# Designing a minibinder against heat shock protein 15

The starting design was a 64-residue minibinder with two helices, modelled against a largely basic surface of heat shock protein 15. All the structures and binding effects described here were predicted by computation, and none was measured.

Target sequence: MSKSLENDAVETMRIDKWLWAARFFKTRSIAKAAIEGGKVHHNNERVKVSKEIRVGMELIIQQGFDKKTVVVKALSNTRGPAPVAQQLYEETEVSIARRELIASQRKLHNLARPDHRPSKKDRRQINRFKQDNDQHWSYGDE

Starting binder sequence: MTEAEYRELTRELKRINSALDDLFDRVERVLGPEYRRELEIYFGPPKNALDRASDLVHAAYRAQ

In silico complex, binder last:
Amino acid sequence: MSKSLENDAVETMRIDKWLWAARFFKTRSIAKAAIEGGKVHHNNERVKVSKEIRVGMELIIQQGFDKKTVVVKALSNTRGPAPVAQQLYEETEVSIARRELIASQRKLHNLARPDHRPSKKDRRQINRFKQDNDQHWSYGDE
Amino acid sequence: MTEAEYRELTRELKRINSALDDLFDRVERVLGPEYRRELEIYFGPPKNALDRASDLVHAAYRAQ
Repeated sequence: MSKSLENDAVETMRIDKWLWAARFFKTRSIAKAAIEGGKVHHNNERVKVSKEIRVGMELIIQQGFDKKTVVVKALSNTRGPAPVAQQLYEETEVSIARRELIASQRKLHNLARPDHRPSKKDRRQINRFKQDNDQHWSYGDE
Repeated sequence: MTEAEYRELTRELKRINSALDDLFDRVERVLGPEYRRELEIYFGPPKNALDRASDLVHAAYRAQ
């Protein structure tokens, strides 16, 4: 039996647009540059800018010093708020654990350095970052 | 804000963000990547502002 007419199109989209929609990069142009620079891999191979992706694909994405392994959970042509954009993918547990380990190693190295003042650590910096994300300023923004 | 108002504000912010990215892509296609890079510099702060505005609207809706 011929299958030439049974080809159901699987929904796909350009990887650079998806990376932008998922908020890995600020613009599609920056996403394209990251792809061209080898910052995005699929199946342990760098991808081309023209690559199209589909739900279920696993990508390794480098953003500056952060490297994340994510599974595509949804496709979107639009860039929304950060919590909504995070719904387009799921970072693997191995990736999360690796990033947390690297952050812990970096913290331990800072404590070992002679000029570092370890009392109270960097609580102020962490709290300021969380406040910026939660927007709990001096008014009714909750 | 109502869900309808939230959806409308979010849709407007998404439209603006997409239009800017489409402009960058067209500039790259017509004038080349060095012009795209210059536009990315000029539009960095506005793109950041759009992200922050989108996050602010979302957070305000969730706070109710």

On binder helix 1, K14 lay against target T78 and G80, while N17 and D21 rested on target W20. Binder D21 and E28 formed salt bridges with target R28 and K32, respectively, and binder R36, on helix 2, also sat near that lysine.

Further along helix 2, E40 hydrogen-bonded to target S29, and N48 to target K26. Binder D51 paired with target R23, K26 and R79, while D55 engaged target R23 and the backbone of A82. Binder S54 lay on target P81, and H58 covered both P81 and P83.

Each step altered the best design so far, called the template, and was compared with it.

## Step 1: D21Y

Against the template, the D21Y variant lost heavily on predicted affinity. The helix 1 aspartate had rested on target W20 and paired with R28. With tyrosine there, no reliable binding arrangement emerged, so its contacts could not be read. Losing the charge, adding a bulky ring, or both may have been responsible. The template kept D21.

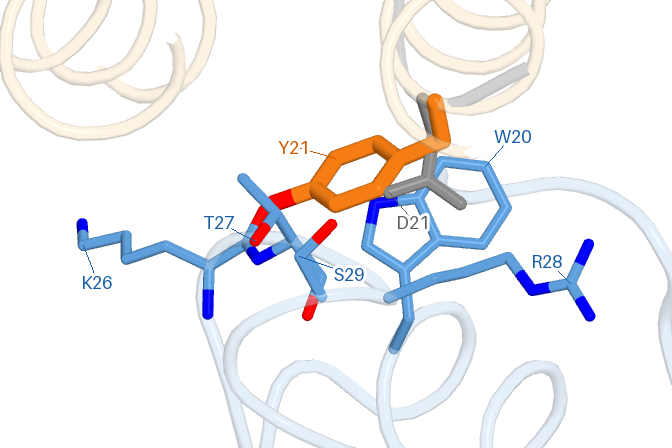
D21Y overlaid on the template's pose near target W20 and R28, with the old side chain gray, the new one orange and target residues blue. In every panel, a dashed line is a polar contact in that particular model; the description keeps to bonds found in a majority of the models.

## Step 2: D22Y

The D22Y variant was thought to leave the binder about as able to bind the target as before. D22, on helix 1, had only grazed target K17, and tyrosine found no lasting partner. This position apparently lay too far toward the edge of the interface to matter much. The change was not kept.

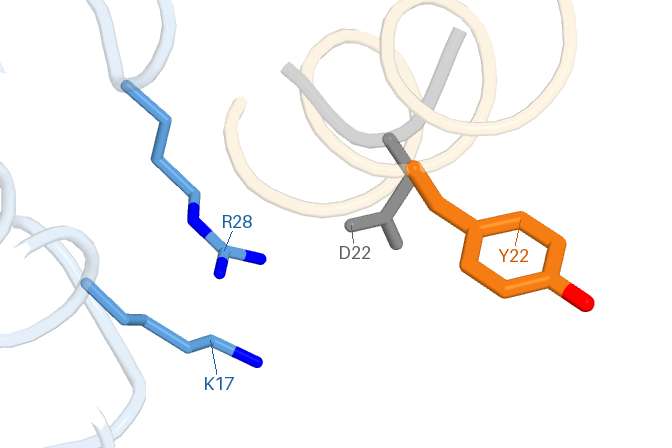
D22Y with target K17 and R28.

## Step 3: D21G and D51E

Together, D21G and D51E were a large predicted loss for binding. Glycine removed the side chain that had met target W20 and R28. On helix 2, glutamate lengthened the acid that had paired with target R23, K26 and R79. The complex could not be modelled with confidence, and this step could not divide the blame between the changes. Both were discarded.

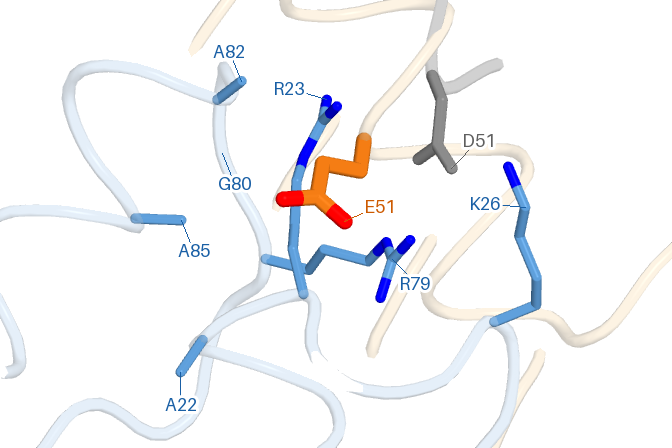
D51E overlaid on the template's pose near target R23, K26 and R79.

## Step 4: H58Y

Had H58Y been adopted, the target would have been held about equally tightly, according to the prediction. The histidine, late in helix 2, lay on target P81 and P83. Tyrosine covered both and also reached V84. Flat rings generally stack well against proline, and either seemed adequate here. H58 stayed.

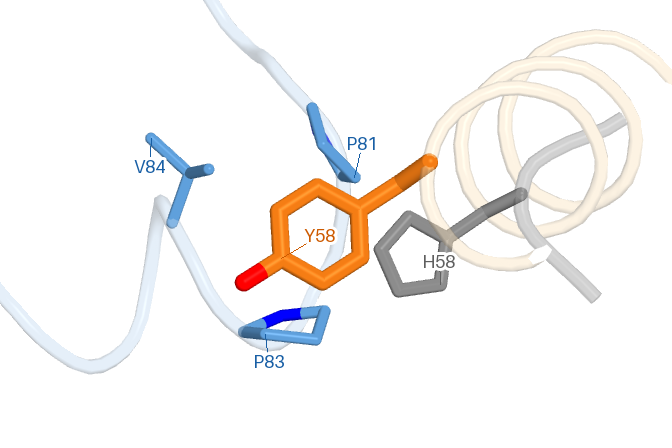
H58Y with target P81, P83 and V84.

## Step 5: L56F

Compared with the template, L56F produced roughly equivalent predicted binding. Neither leucine nor phenylalanine at this helix 2 position touched the target consistently, so the larger hydrophobic side chain presumably had nothing there to bury against. The template was unchanged.

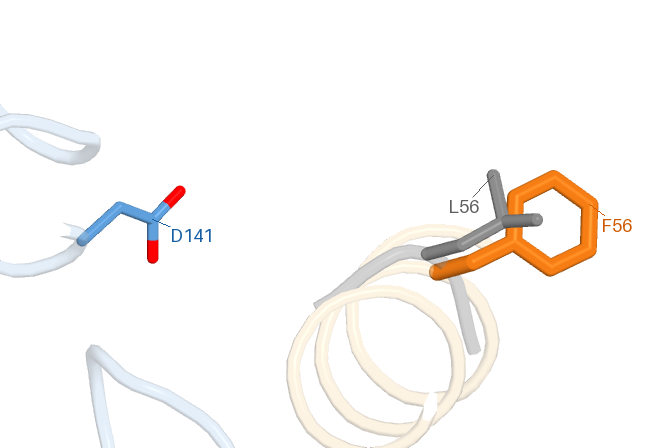
L56F with target D141.

## Step 6: K47Q

For the K47Q variant, predicted affinity was higher than the template's. Both lysine and glutamine, on helix 2, only brushed target W20 and K26, although binder N17 gained a hydrogen bond to the backbone of target R79. The direct contacts explained little. One plausible inference was that removing a positive charge near target K26 eased repulsion. K47Q entered the template.

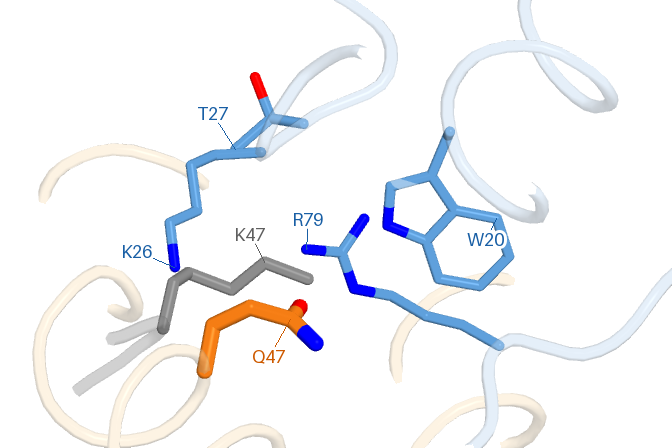
K47Q with target W20, K26, T27 and R79.

## Step 7: D21N

The D21N variant lost to the template on computed affinity. In this template, D21 formed salt bridges with target K17 and R28. Asparagine packed against target W20 and R28 but could not form ion pairs. Elsewhere, binder R36 gained a hydrogen bond to target S29, R37 left that serine, and N17 lost its bond to target R79.

Because asparagine is nearly the size of aspartate, the loss pointed to charge, a reading that also fitted the tyrosine and glycine variants. D21 was retained.

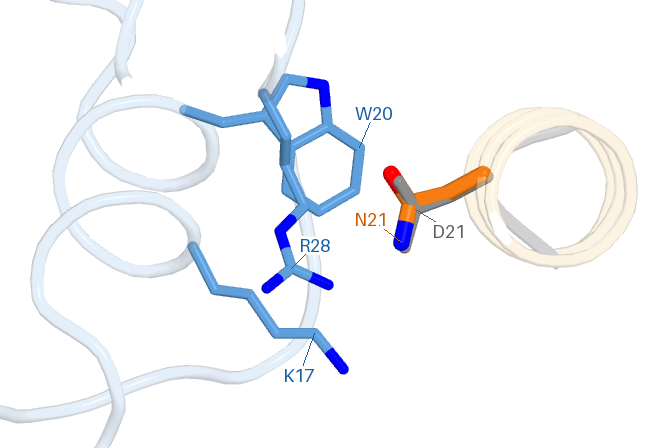
D21N with target K17, W20 and R28, the earlier binder overlaid on the new pose.

## Step 8: R37F and E40D

The variant carrying R37F and E40D was expected to bind about as well as the template. On helix 2, R37 had leaned on target S29, whereas phenylalanine made no persistent contact. E40 had hydrogen-bonded to target T27 and S29, while the shorter aspartate lay against I30.

Helix 1 contacts shifted too: binder F24 met target T27, and D25 traded target R28 for K32. Either the lost contacts mattered little or the new ones compensated. Neither change was kept.

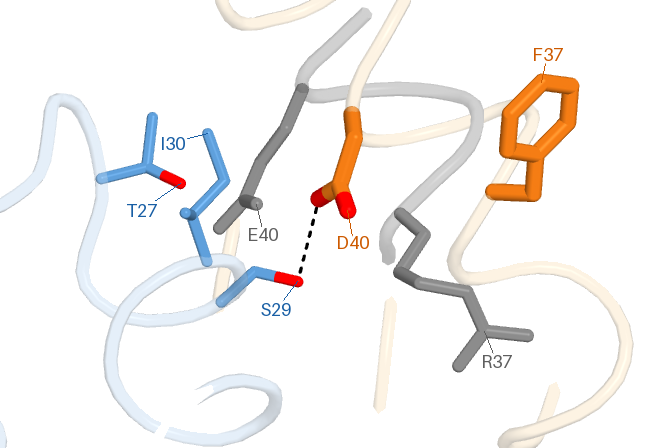
R37F and E40D with target T27, S29 and I30, the earlier binder overlaid on the new pose.

## Step 9: E40Q and D51Q

E40Q with D51Q amounted to a severe loss for modelled binding. Both replaced helix 2 acids with neutral amides, one beside target T27 and S29 and the other among target R23, K26 and R79. No dependable pose was found. Removing negative charge from a basic site was a likely cause, but the pair did not isolate either position. Both acids stayed.

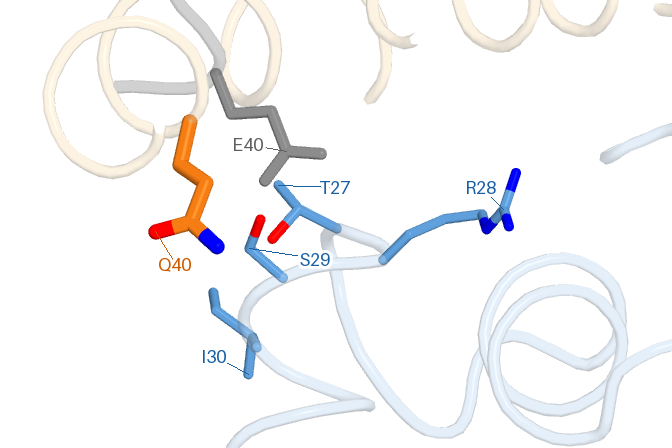
E40Q overlaid on the template's pose near target T27, S29 and I30.

## Step 10: D51E

With D51E alone, the target was predicted to be held far more weakly. D51 had combined its salt bridges with packing and a backbone hydrogen bond to target R23. Glutamate preserved the charge, yet yielded no credible complex. Its extra methylene may have carried the carboxylate out of register with the basic cluster. This change was also enough to account for the loss in step 3, leaving the effect of D21G unknown. D51 remained.

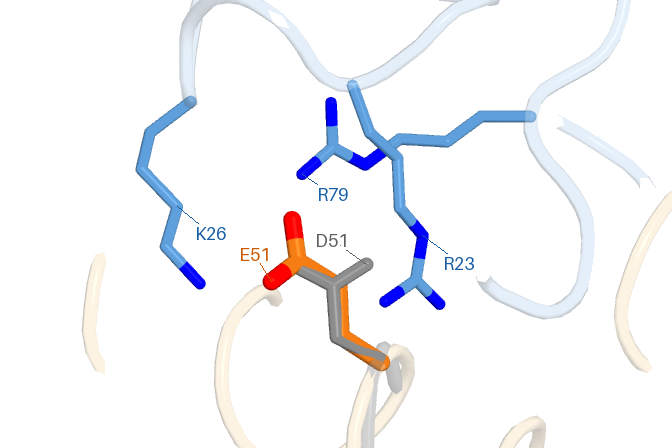
D51E overlaid on the template's pose near target R23, K26 and R79.

## Step 11: F24I

F24I produced tighter predicted binding than the template. The helix 1 phenylalanine had lacked a steady partner, whereas isoleucine settled against target T27. Binder D21 now packed on target R28, D25 paired with target K32, and R36 moved from the vicinity of target R28 into a salt bridge with E36. The bond from binder N17 to target R79 and the contact of R37 with target S29 disappeared.

The smaller, branched side chain may have suited threonine's methyl group and let the helices seat better. F24I joined K47Q in the template.

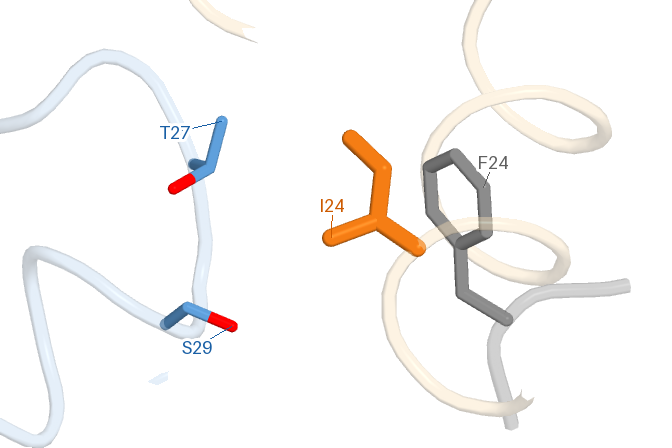
F24I with target T27 and S29.

## Step 12: R36D

Predicted affinity for the R36D variant was lower than the template's. The helix 2 arginine had lain along target K32 and paired with E36. Aspartate kept neither contact, and new packing between binder N17 and target W20 did not make up the difference. Although much of the site was basic, this position faced an acid, which a short, negative side chain probably suited poorly. R36 was kept.

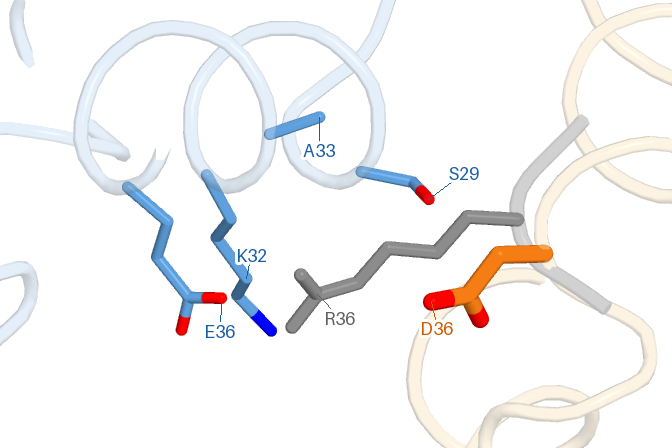
R36D with target K32 and E36.

## Step 13: N17H and R36K

The variant combining N17H and R36K lost on predicted affinity. On helix 1, histidine packed against target W20 and R79, which asparagine had only skimmed. Lysine preserved the salt bridge to target E36 but not the packing on K32.

Binder D21 exchanged its salt bridge to target R28 for a backbone hydrogen bond, E28 lost its pairing with target K32, and Q47 lost a hydrogen bond to target W20. These disruptions may have outweighed the new packing, though neither change could be singled out. Both were dropped.

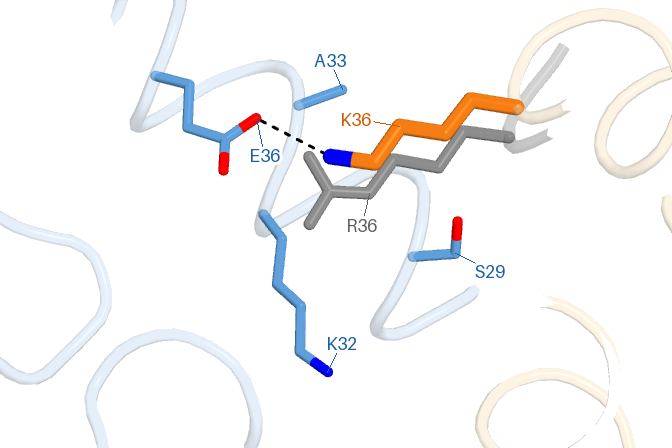
R36K with target K32 and E36.

## Step 14: N48H

N48H was thought to leave the binder's hold on the target much as it was. Asparagine and histidine, on helix 2, each rested against target K26, suggesting that either polar side chain could supply this contact. The template kept N48.

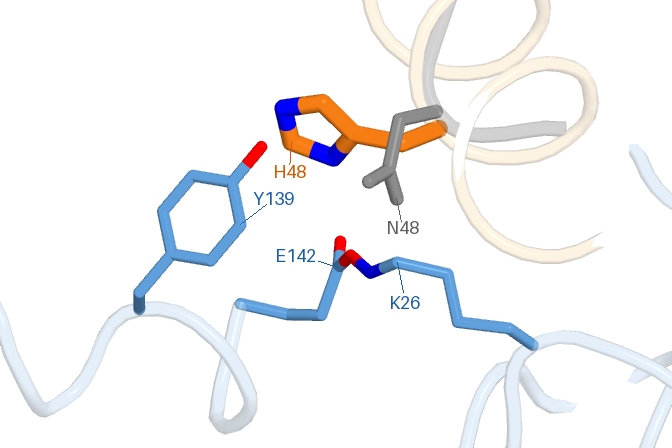
N48H with target K26, Y139 and E142.

## Step 15: D51Q

D51Q was a large loss for computed binding. In this template, D51 packed and hydrogen-bonded with target R23 and formed salt bridges with R23 and R79. Glutamine, both longer and neutral, gave no trustworthy pose and was sufficient to explain step 9. Since glutamate had also fared badly, aspartate's short reach seemed important, probably along with its charge. D51 stayed.

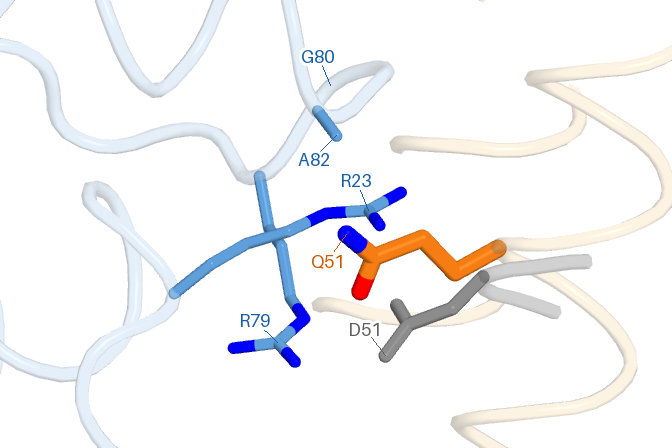
D51Q overlaid on the template's pose near target R23 and R79.

## Step 16: S18N and D25E

With S18N and D25E, both on helix 1, the target was expected to be held more tightly. S18 had lightly touched target N77 and T78, and asparagine extended these glancing contacts to K17 and W20. D25 had paired with target R28 and K32, while glutamate kept the K32 salt bridge and packed along R28. Binder N17 also came to rest on target W20.

The longer side chains may have filled the interface better, but their contributions could not be separated. Both entered the template.

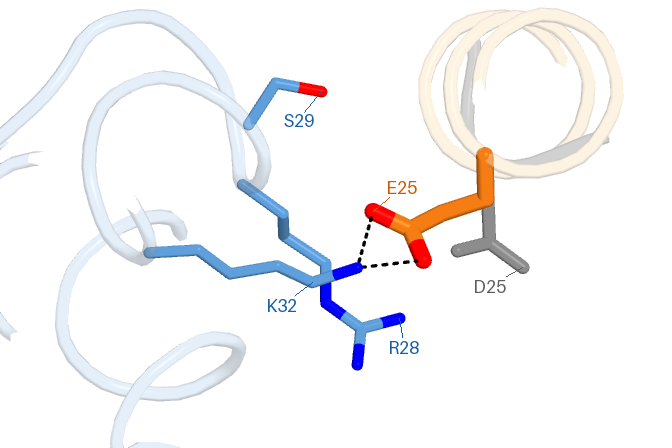
D25E with target R28, S29 and K32.

## Step 17: E28R and R52F

Compared with the template, E28R with R52F produced much looser predicted binding. E28, on helix 1, had paired with target K32, whereas R52, on helix 2, had no consistent target contact. The variant could not be placed with confidence. Putting arginine opposite a lysine was the more obvious suspect, but an effect of R52F could not be excluded. Neither was adopted.

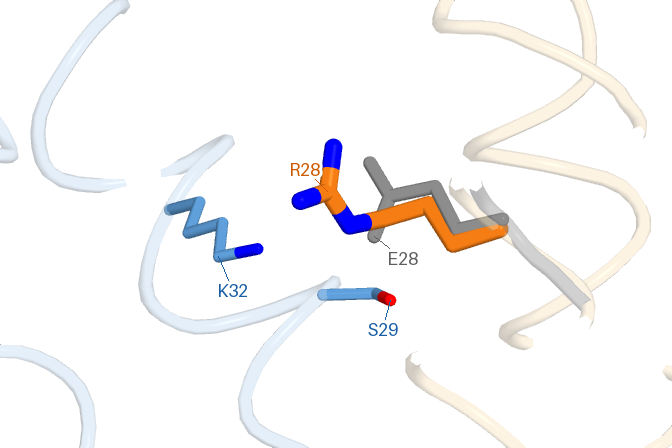
E28R overlaid on the template's pose near target S29 and K32.

## The final design

The best design came from step 16 and carried S18N, F24I, D25E and K47Q. It was predicted to bind far better than the starting design, with a confidently modelled interface.

Final binder sequence: MTEAEYRELTRELKRINNALDDLIERVERVLGPEYRRELEIYFGPPQNALDRASDLVHAAYRAQ

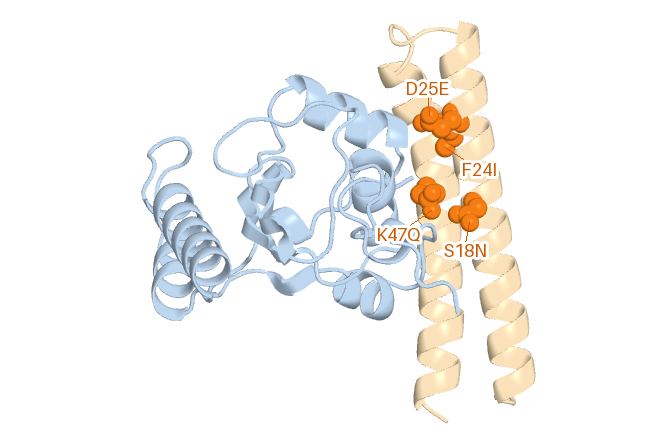
The final complex, with the target pale blue, the binder pale orange and side chains that differ from the start shown as orange spheres.

## What this target wants from a binder

The predictions favored aspartate at binder position 21, against target K17, W20 and R28, and at position 51, against target R23 and R79. Binder E25 and E28 paired with target K32, and D55 with target R23, although none of these was changed in isolation. Position 36, facing target E36, did best with arginine.

Around these charges, the models preferred isoleucine at binder position 24 against target T27, and neutral glutamine at 47 near target W20 and K26. N18 was favored in combination with E25. Either ring tried at binder position 58 suited the target's prolines, while added bulk at 22, 48 or 56 brought no predicted benefit.

The changes to avoid, on these predictions, were removing the charge at binder position 21, replacing D51 even with glutamate, placing an acid at 36 and, less certainly, reversing the charge at 28.